Tuning an antibody Fv against a YlxR domain-containing protein

The target is a bacterial YlxR domain-containing protein: MKAKRIPERFCLGCQESRPKKDLLRIVRSPEGEFSVDVTGKKAGRGAYICRSMACLERARKSRALERSFKSPIAPVVYDMLANELKGLEG

The starting Fv, with heavy chain (HC) and light chain (LC) each numbered sequentially: VH: EVQLVESGAEVKKPGSSVKVSCKASGDGFIYDTTSWVRQAPGQGLEWMGGILPVLDTANYAQKFQGRVTITADESTSTAYMELSSLRSEDTAVYYCARDGLDDDDDTYPGFALGVWGQGTTVTVSS VL: QSALTQPASVSGSLGQSVTISCTGSSSNIKYNSRMSWYQQHPGKAPNLMIYDTTRRSGVSNRFSGSKSGNTASLTISGLQAEDEADYYCSSLAGFNIIVFGGGTKLTVL

The two are predicted to dock like this:
């Protein structure tokens, strides 16, 4: 069986806790570079959104990534997320 | 290190307004929500509202809508809370508090208030 | 608007454990399932102890948070006199709206 506690994370878009496996992770490396972490194993500070364009747009409008990482977020980071979500949603 | 320093105690008459300031030191002012929480003598904590300066957007608890205005001045890293039409029931300690304790793998600003001012006592009496 | 329900008081003897519950409204579960815990000594500002189920750095490991459904629990083991205080839970009550529970007075016997 799985671990005694199912890991959950907060979706920055809808502000609901979801099983970690159901979320897309955005990570900032120790060097400050942002990437999408499909394996959950990349080093650095992470933030999560549901695998849906609706939650990405909510996060964009509320500046949730900027709030989470306490830094400016370049538009290319949002583009990376959108591209990953389009690949997942088909 | 982040610290919040509030303005001094105030004595007010019913019907007037009060404006309390909250100056933040340290980083992150524009990306963190500054919340205002009050506590009447012997009572619990009441969240009044908060402002996220990067969005220039304030949100208010329903109870205080129409009487409270929360603003921020990014150049001085200072948030303000103004409460109008004061009543004796508004006698309380008014705290500012800032969100944002993070772990390395789960961040969400605004649900955990990690830094608090020392509180501003506002007394409303005739 | 969501309400958080806490017992008004709990008590325990030195060295024992107590648990304080905080139950949210099902109508707000969409916006959050996370709760935070604050300790407040008389005359002092509240102090964040637990966010979700994570203990804040520097908080004694005698404090632990857990959750099940829309109920969060704060457990304090090995009670000490200094643990006598008011304890508040909080959560999101809607998009960018916070609510506090009514508070629980802990008495150490």
């Amino acid at each position: 069986m799985k671990a005694k506690r199912i890991p959950e994370r907060f979706c920055l878009g809808c502000q609901e806790s979801r099983p970690k496996k159901d979320l897309l992770r955005i990570v900032r490396s120790p060097e400050g570079e942002f990437s999408v972490d499909v394996t959950g194993k990349k080093a650095g500070r992470g933030a999560y959104i549901c695998r849906s364009m609706a939650c990405l747009e909510r996060a964009r409008k509320s500046r949730a990534l900027e709030r989470s990482f306490k830094s400016p977020i370049a538009p290319v980071v949002y583009d990376m997320l959108a591209n990953e979500l389009k690949g997942l949603e088909g | 290190e982040v610290q919040l320093v509030e303005s001094g105690a105030e004595v007010k008459k019913p019907g007037s307004s009060v404006k309390v300031s909250c100056k933040a030191s340290g980083d992150g002012f524009i990306y963190d929500t500054t919340s205002w929480v009050r506590q009447a003598p012997g009572q619990g904590l009441e969240w009044m509202g908060g402002i996220l300066p990067v969005l220039d957007t304030a949100n208010y608890a329903q109870k205080f809508q129409g009487r409270v205005t929360i603003t921020a001045d990014e150049s001085t890293s200072t948030a303000y809370m103004e409460l109008s039409s004061l009543r004796s029931e508004d006698t309380a300690v008014y705290y500012c508090a800032r969100d944002g304790l993070d772990d390395d793998d789960d961040t969400y600003p605004g649900f955990a208030l990690g830094v608090w001012g020392q509180g501003t006592t506002v007394t409303v009496s005739s | 608007q969501s309400a958080l329900t806490q017992p008004a008081s709990v008590s325990g003897s030195l060295g024992q454990s107590v648990t304080i519950s905080c139950t949210g409204s099902s109508s707000n579960i969409k916006y959050n399932s996370r709760m935070s815990w604050y300790q407040q000594h008389p005359g002092k500002a509240p102090n964040l102890m637990i966010y979700d189920t994570t203990r804040r750095s520097g908080v004694s490991n005698r404090f632990s948070g857990s959750k099940s459904g829309n109920t969060a629990s704060l457990t304090i083991s090995g009670l000490q006199a200094e643990d006598e205080a008011d304890y508040y839970c909080s959560s999101l009550a809607g998009f960018n709206i916070i609510v506090f529970g009514g508070g629980t007075k802990l008495t150490v016997l």

All structures and substitution effects here are inferred from computational predictions, not measured.

1. HC Tyr31Asn with LC Ser33Met is predicted to diminish binding. In the parent sequence, this CDR-H1 tyrosine rests against target Glu66, Lys70, Ser71 and Pro72, while the CDR-L1 serine only grazes target Ser17. The variant cannot be placed reliably, but losing the broad aromatic ring is a plausible cause.

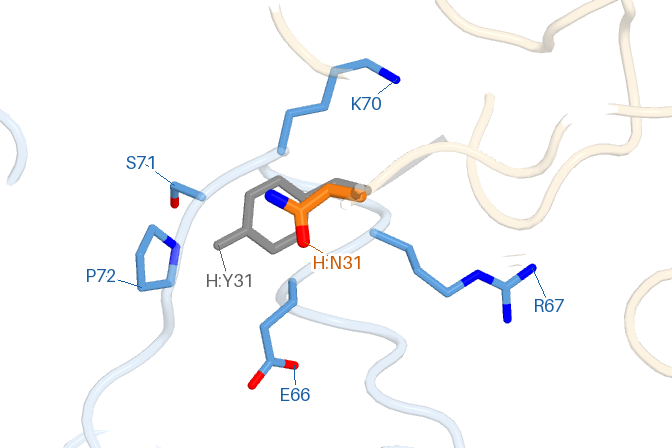
HC Tyr31Asn overlaid on the parent pose near target Glu66, Lys70 and Pro72, with the old side chain gray, the new one orange and target residues blue. Here and below, any dashes link polar atoms that lie close in one sampled model; some don't hold up in repeat predictions, and the text doesn't count them.

2. HC Tyr31Arg, Leu55Gln and Asp105Gln are together computed to be unfavorable. They remove the tyrosine ring, a CDR-H2 leucine lying against target Ser62 and Arg63, and a CDR-H3 carboxylate paired with target Arg9, Lys20 and Arg25. The new binding mode is uncertain, and any of these losses could matter.

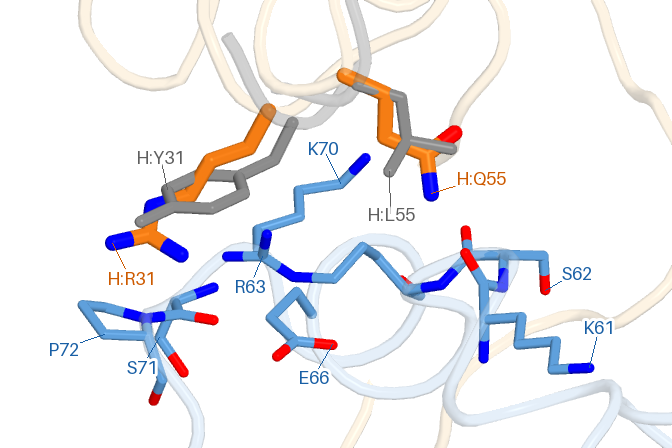
HC Tyr31Arg and Leu55Gln overlaid on the parent pose near target Ser62, Arg63, Glu66 and Lys70.

3. A variant with HC Tyr31Glu and Thr107Tyr is predicted to bind worse. Besides losing the CDR-H1 ring, it puts a bulky side chain where a CDR-H3 threonine hydrogen-bonds to target Ser68. No dependable pose emerges to show how either new residue sits.

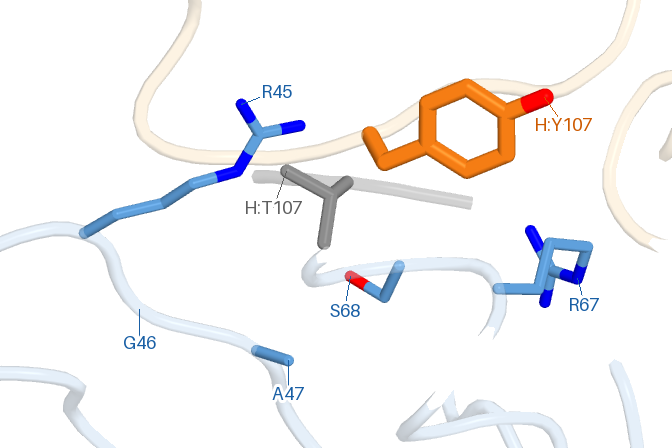
HC Thr107Tyr beside target Arg45, Arg67 and Ser68.

4. HC Pro109Tyr, LC Tyr31Val and LC Leu92Ile leave predicted binding about the same, so the parent sequence stays. The CDR-H3 proline leans on target Arg67 and makes a backbone hydrogen bond to it, whereas tyrosine merely brushes target Phe10. Both LC positions lose touch with target Gln15, and LC Lys67 loses its salt bridge to target Glu8. The contacts do not explain why this costs so little.

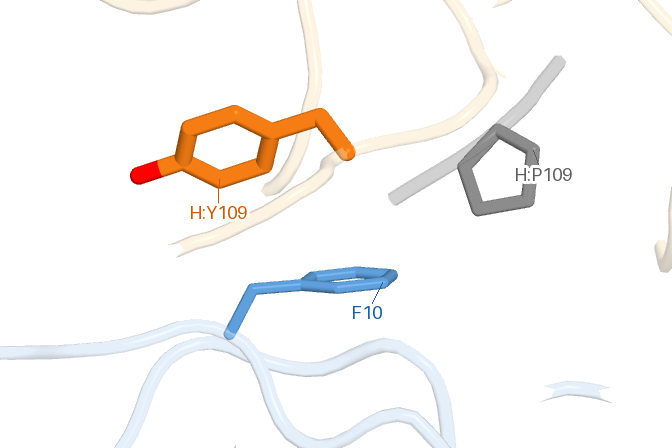
HC Pro109Tyr near target Phe10, with the parent overlaid on the new pose.

5. LC Tyr31Gln alone is computed to be neutral and is not kept. This CDR-L1 tyrosine skims target Cys14, Gln15 and Glu16, while glutamine finds no lasting contact. The bridge from LC Lys67 to target Glu8 disappears again, suggesting it contributes little.

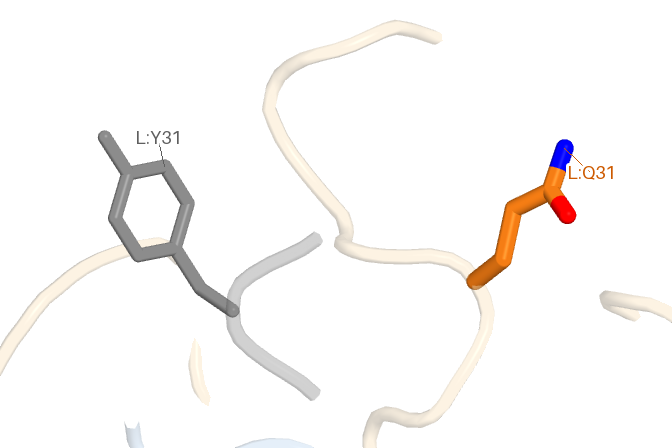
LC Tyr31Gln with the parent overlaid on the new pose and no target residue close enough to draw.

6. LC Phe95Pro is predicted to boost binding and enters the parent sequence. The CDR-L3 phenylalanine sits against target Gln15 and Ser62, while proline only grazes target Cys14 and Gln15. The gains appear elsewhere: HC Phe111 meets target Phe10, LC Lys30 bonds backbone to backbone with target Ser17, and LC Ser33 hydrogen-bonds to target Glu8, although the LC Lys67 bridge is lost. A smaller, more rigid residue may let neighboring loops settle closer.

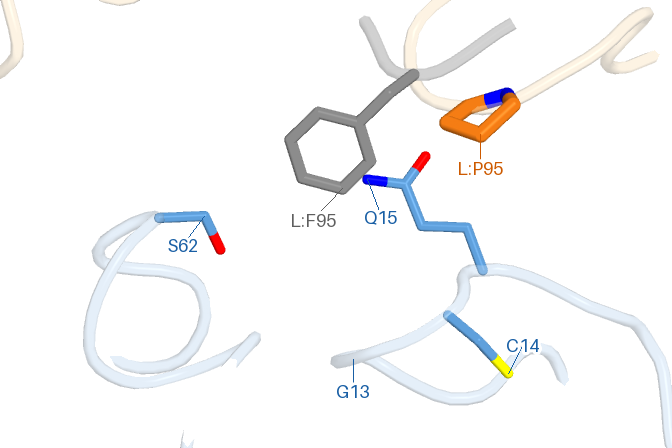
LC Phe95Pro beside target Cys14, Gln15 and Ser62.

7. Combining HC Tyr31Asn with LC Tyr31Val is predicted to diminish binding sharply. In the new parent sequence, the LC tyrosine lies against target Gln15 and Glu16, and the HC tyrosine still covers the patch around target Lys70. Smaller side chains probably cannot cover both surfaces, though the variant's placement is unresolved.

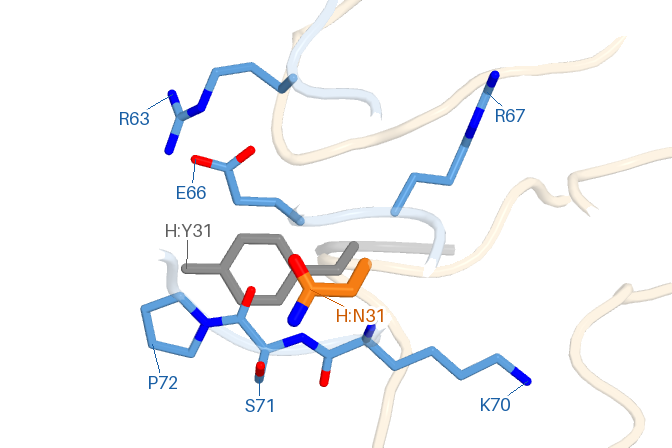
HC Tyr31Asn overlaid on the parent pose near target Glu66, Lys70 and Ser71.

8. On its own, HC Asp105Ser is computed to be unfavorable. The aspartate makes only glancing contact with target Arg25 and Gly46 here, and the serine variant has no trustworthy pose. Negative charge may help this parent sequence near a basic patch, but such slight contacts leave the cause open.

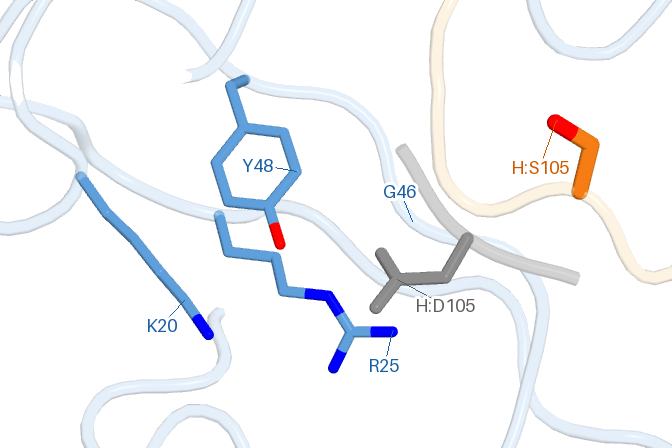
HC Asp105Ser beside target Lys20, Arg25, Gly46 and Tyr48.

9. With HC Leu52Ile and Thr107Asn, the Fv is predicted to bind better, and both substitutions carry forward. Isoleucine preserves the CDR-H2 contact with target Arg67. Threonine only brushes target Ser68 at this stage, while asparagine also reaches lightly to target Leu12 and Arg45. Meanwhile, HC Tyr31 leaves target Pro72 and HC Asp106 leaves target Tyr48, so the contacts offer no clear reason for the gain.

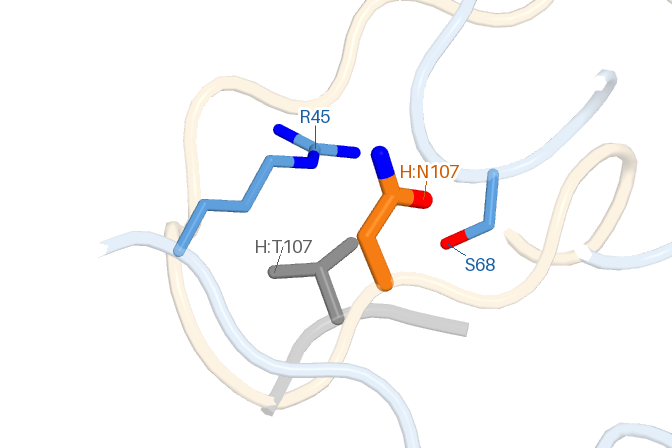
HC Thr107Asn beside target Arg45 and Ser68.

10. LC Arg34Phe plus LC Leu92Gly is predicted to diminish binding. Both original side chains touch target Phe10, and the arginine also touches target Arg9. Phenylalanine keeps only the Phe10 contact, and glycine keeps none. The Fv shifts: HC Asp104 gains a salt bridge to target Arg28, but HC Tyr108 leaves target Phe10 and LC Lys30 loses its backbone bond. Looser packing around Phe10 may be responsible.

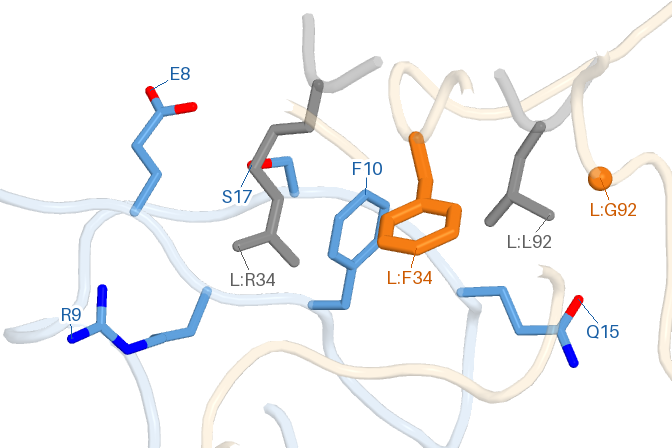
LC Arg34Phe and Leu92Gly beside target Arg9, Phe10 and Gln15.

11. The pair LC Lys30Phe and Arg34Ser is computed to be unfavorable. Lysine supplies a salt bridge to target Glu16 and the backbone bond to target Ser17, whereas phenylalanine just skims target Cys14 and Gln15. Serine loses arginine's contacts with target Arg9 and Phe10. As the pose moves, HC Tyr108 and LC Tyr31 also lose packing, which a new bridge from HC Asp106 to target Arg25 apparently cannot offset.

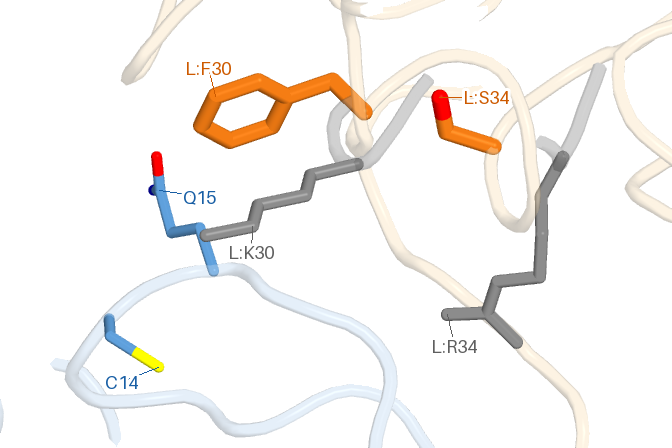
LC Arg34Ser and Lys30Phe near target Cys14 and Gln15, with the parent overlaid on the new pose.

12. HC Tyr31Arg, HC Tyr108Gln and LC Asn96His give a variant predicted to bind far worse. The parent sequence has one ring against the target's Lys70 patch, another against target Phe10, and a CDR-L3 asparagine hydrogen-bonded to target Gln15. Disturbing these separate anchors at once may explain why no convincing pose forms.

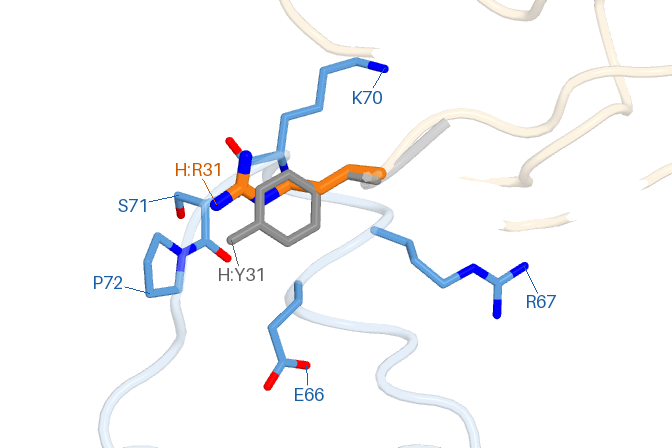
HC Tyr31Arg overlaid on the parent pose near target Glu66, Arg67 and Lys70.

13. HC Asp105Phe, LC Tyr31Asn and LC Arg34Asn make little difference to predicted binding and are not retained. The aspartate now bridges target Arg9 and Arg25 and hydrogen-bonds to target Tyr48, while phenylalanine only grazes target Arg45 and Gly46. LC Asn31 loses the tyrosine's contacts, but LC Asn34 holds target Phe10 and bonds to target Ser17. In the shifted pose, HC Asp106 takes over the bridge to target Arg25, which may partly compensate.

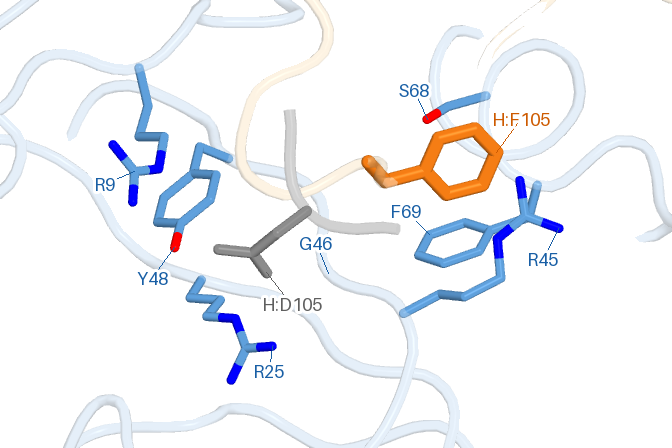
HC Asp105Phe beside target Arg9, Arg25, Arg45 and Tyr48.

14. HC Tyr31Gln with LC Asn96Pro is computed to be strongly unfavorable. Glutamine lacks the flat ring that meets target Glu66, Lys70 and Ser71. Proline has neither a side-chain amide nor a backbone NH, so it probably cannot reproduce asparagine's hydrogen bonds to target Gln15. The variant's pose is too uncertain to confirm this.

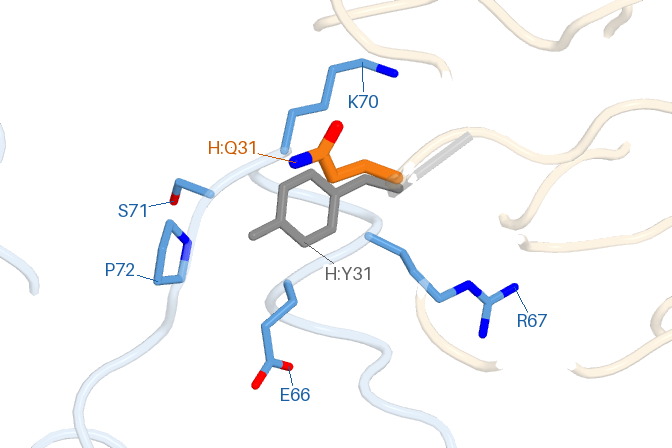
HC Tyr31Gln overlaid on the parent pose near target Glu66, Lys70 and Ser71.

15. HC Val54Leu, Leu55Thr and Leu101Gln are predicted to boost binding greatly, and all join the parent sequence. In CDR-H2, the longer Leu54 keeps target Arg63 and trades target Arg67 for Glu66, while Thr55 keeps Arg63 and releases target Ser62. HC position 101 has no stable target contact before or after. Elsewhere, HC Asp103 gains a salt bridge to target Arg45, and HC Asp105 bonds to the backbone of target Gly46. A better fit along the target helix may help seat CDR-H3, but no single substitution can take the credit.

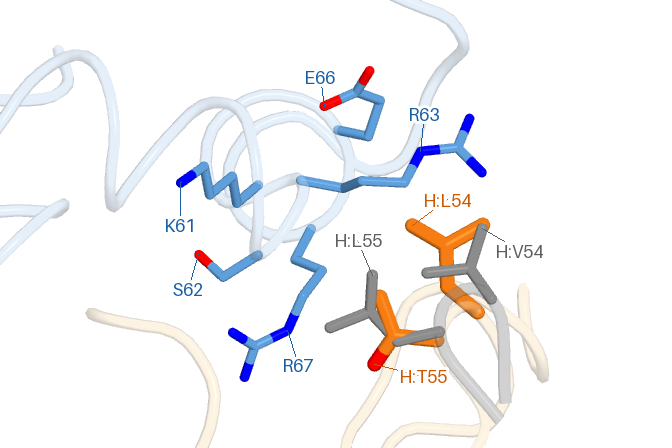
HC Leu55Thr and Val54Leu beside target Ser62, Arg63, Glu66 and Arg67.

16. With HC Tyr31Ser and Asp105Phe, the Fv is predicted to bind much worse. Serine barely reaches the target's Glu66 and Lys70, which tyrosine covers. Phenylalanine finds no steady partner, giving up aspartate's bonds to target Arg9, Arg25, Gly46 and Tyr48. These losses seem to outweigh a new contact between HC Leu54 and target Arg67.

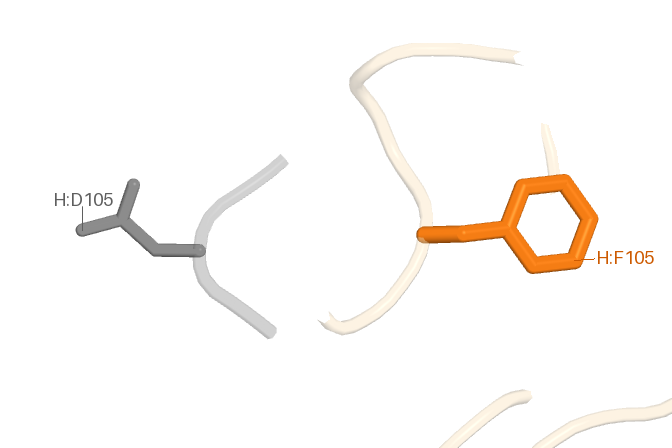
HC Asp105Phe with the parent overlaid on the new pose and no target residue close enough to draw.

The best design comes from round 15 and carries LC Phe95Pro with HC Leu52Ile, Val54Leu, Leu55Thr, Leu101Gln and Thr107Asn. It is predicted to bind far better than the start, with moderate confidence in the modelled interface.

Its sequence is: VH: EVQLVESGAEVKKPGSSVKVSCKASGDGFIYDTTSWVRQAPGQGLEWMGGIIPLTDTANYAQKFQGRVTITADESTSTAYMELSSLRSEDTAVYYCARDGQDDDDDNYPGFALGVWGQGTTVTVSS VL: QSALTQPASVSGSLGQSVTISCTGSSSNIKYNSRMSWYQQHPGKAPNLMIYDTTRRSGVSNRFSGSKSGNTASLTISGLQAEDEADYYCSSLAGPNIIVFGGGTKLTVL

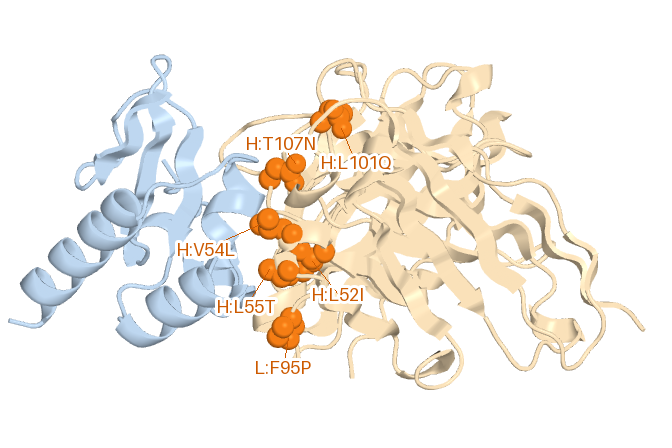
The final complex, with the target pale blue, the binder pale orange and side chains that differ from the start as orange spheres.

For this target, the predictions favor tyrosine at HC 31, against target Glu66, Lys70 and Ser71, with branched side chains at HC 52, 54 and 55 along target Arg63 to Arg67. They also favor an acidic CDR-H3, where HC Asp103 and Asp105 meet target Arg25, Arg28 and Arg45. Target Phe10 is best surrounded by large side chains, here HC Tyr108 and Phe111 with LC Arg34 and Leu92. LC Lys30, Tyr31 and Asn96 supply charge, packing and hydrogen bonds to the target strand from Gln15 to Ser17, and proline is preferred to phenylalanine at LC 95.

The clearest thing to avoid is replacing HC Tyr31 with a polar, nonaromatic residue: every such variant is predicted to bind worse, though each also carries other substitutions. Combinations that remove LC Lys30 or Asn96, or put very small residues at LC 34 or 92, are likewise computed to be unfavorable. Losing HC Asp105 is tolerated only in the variant where a neighboring aspartate steps in.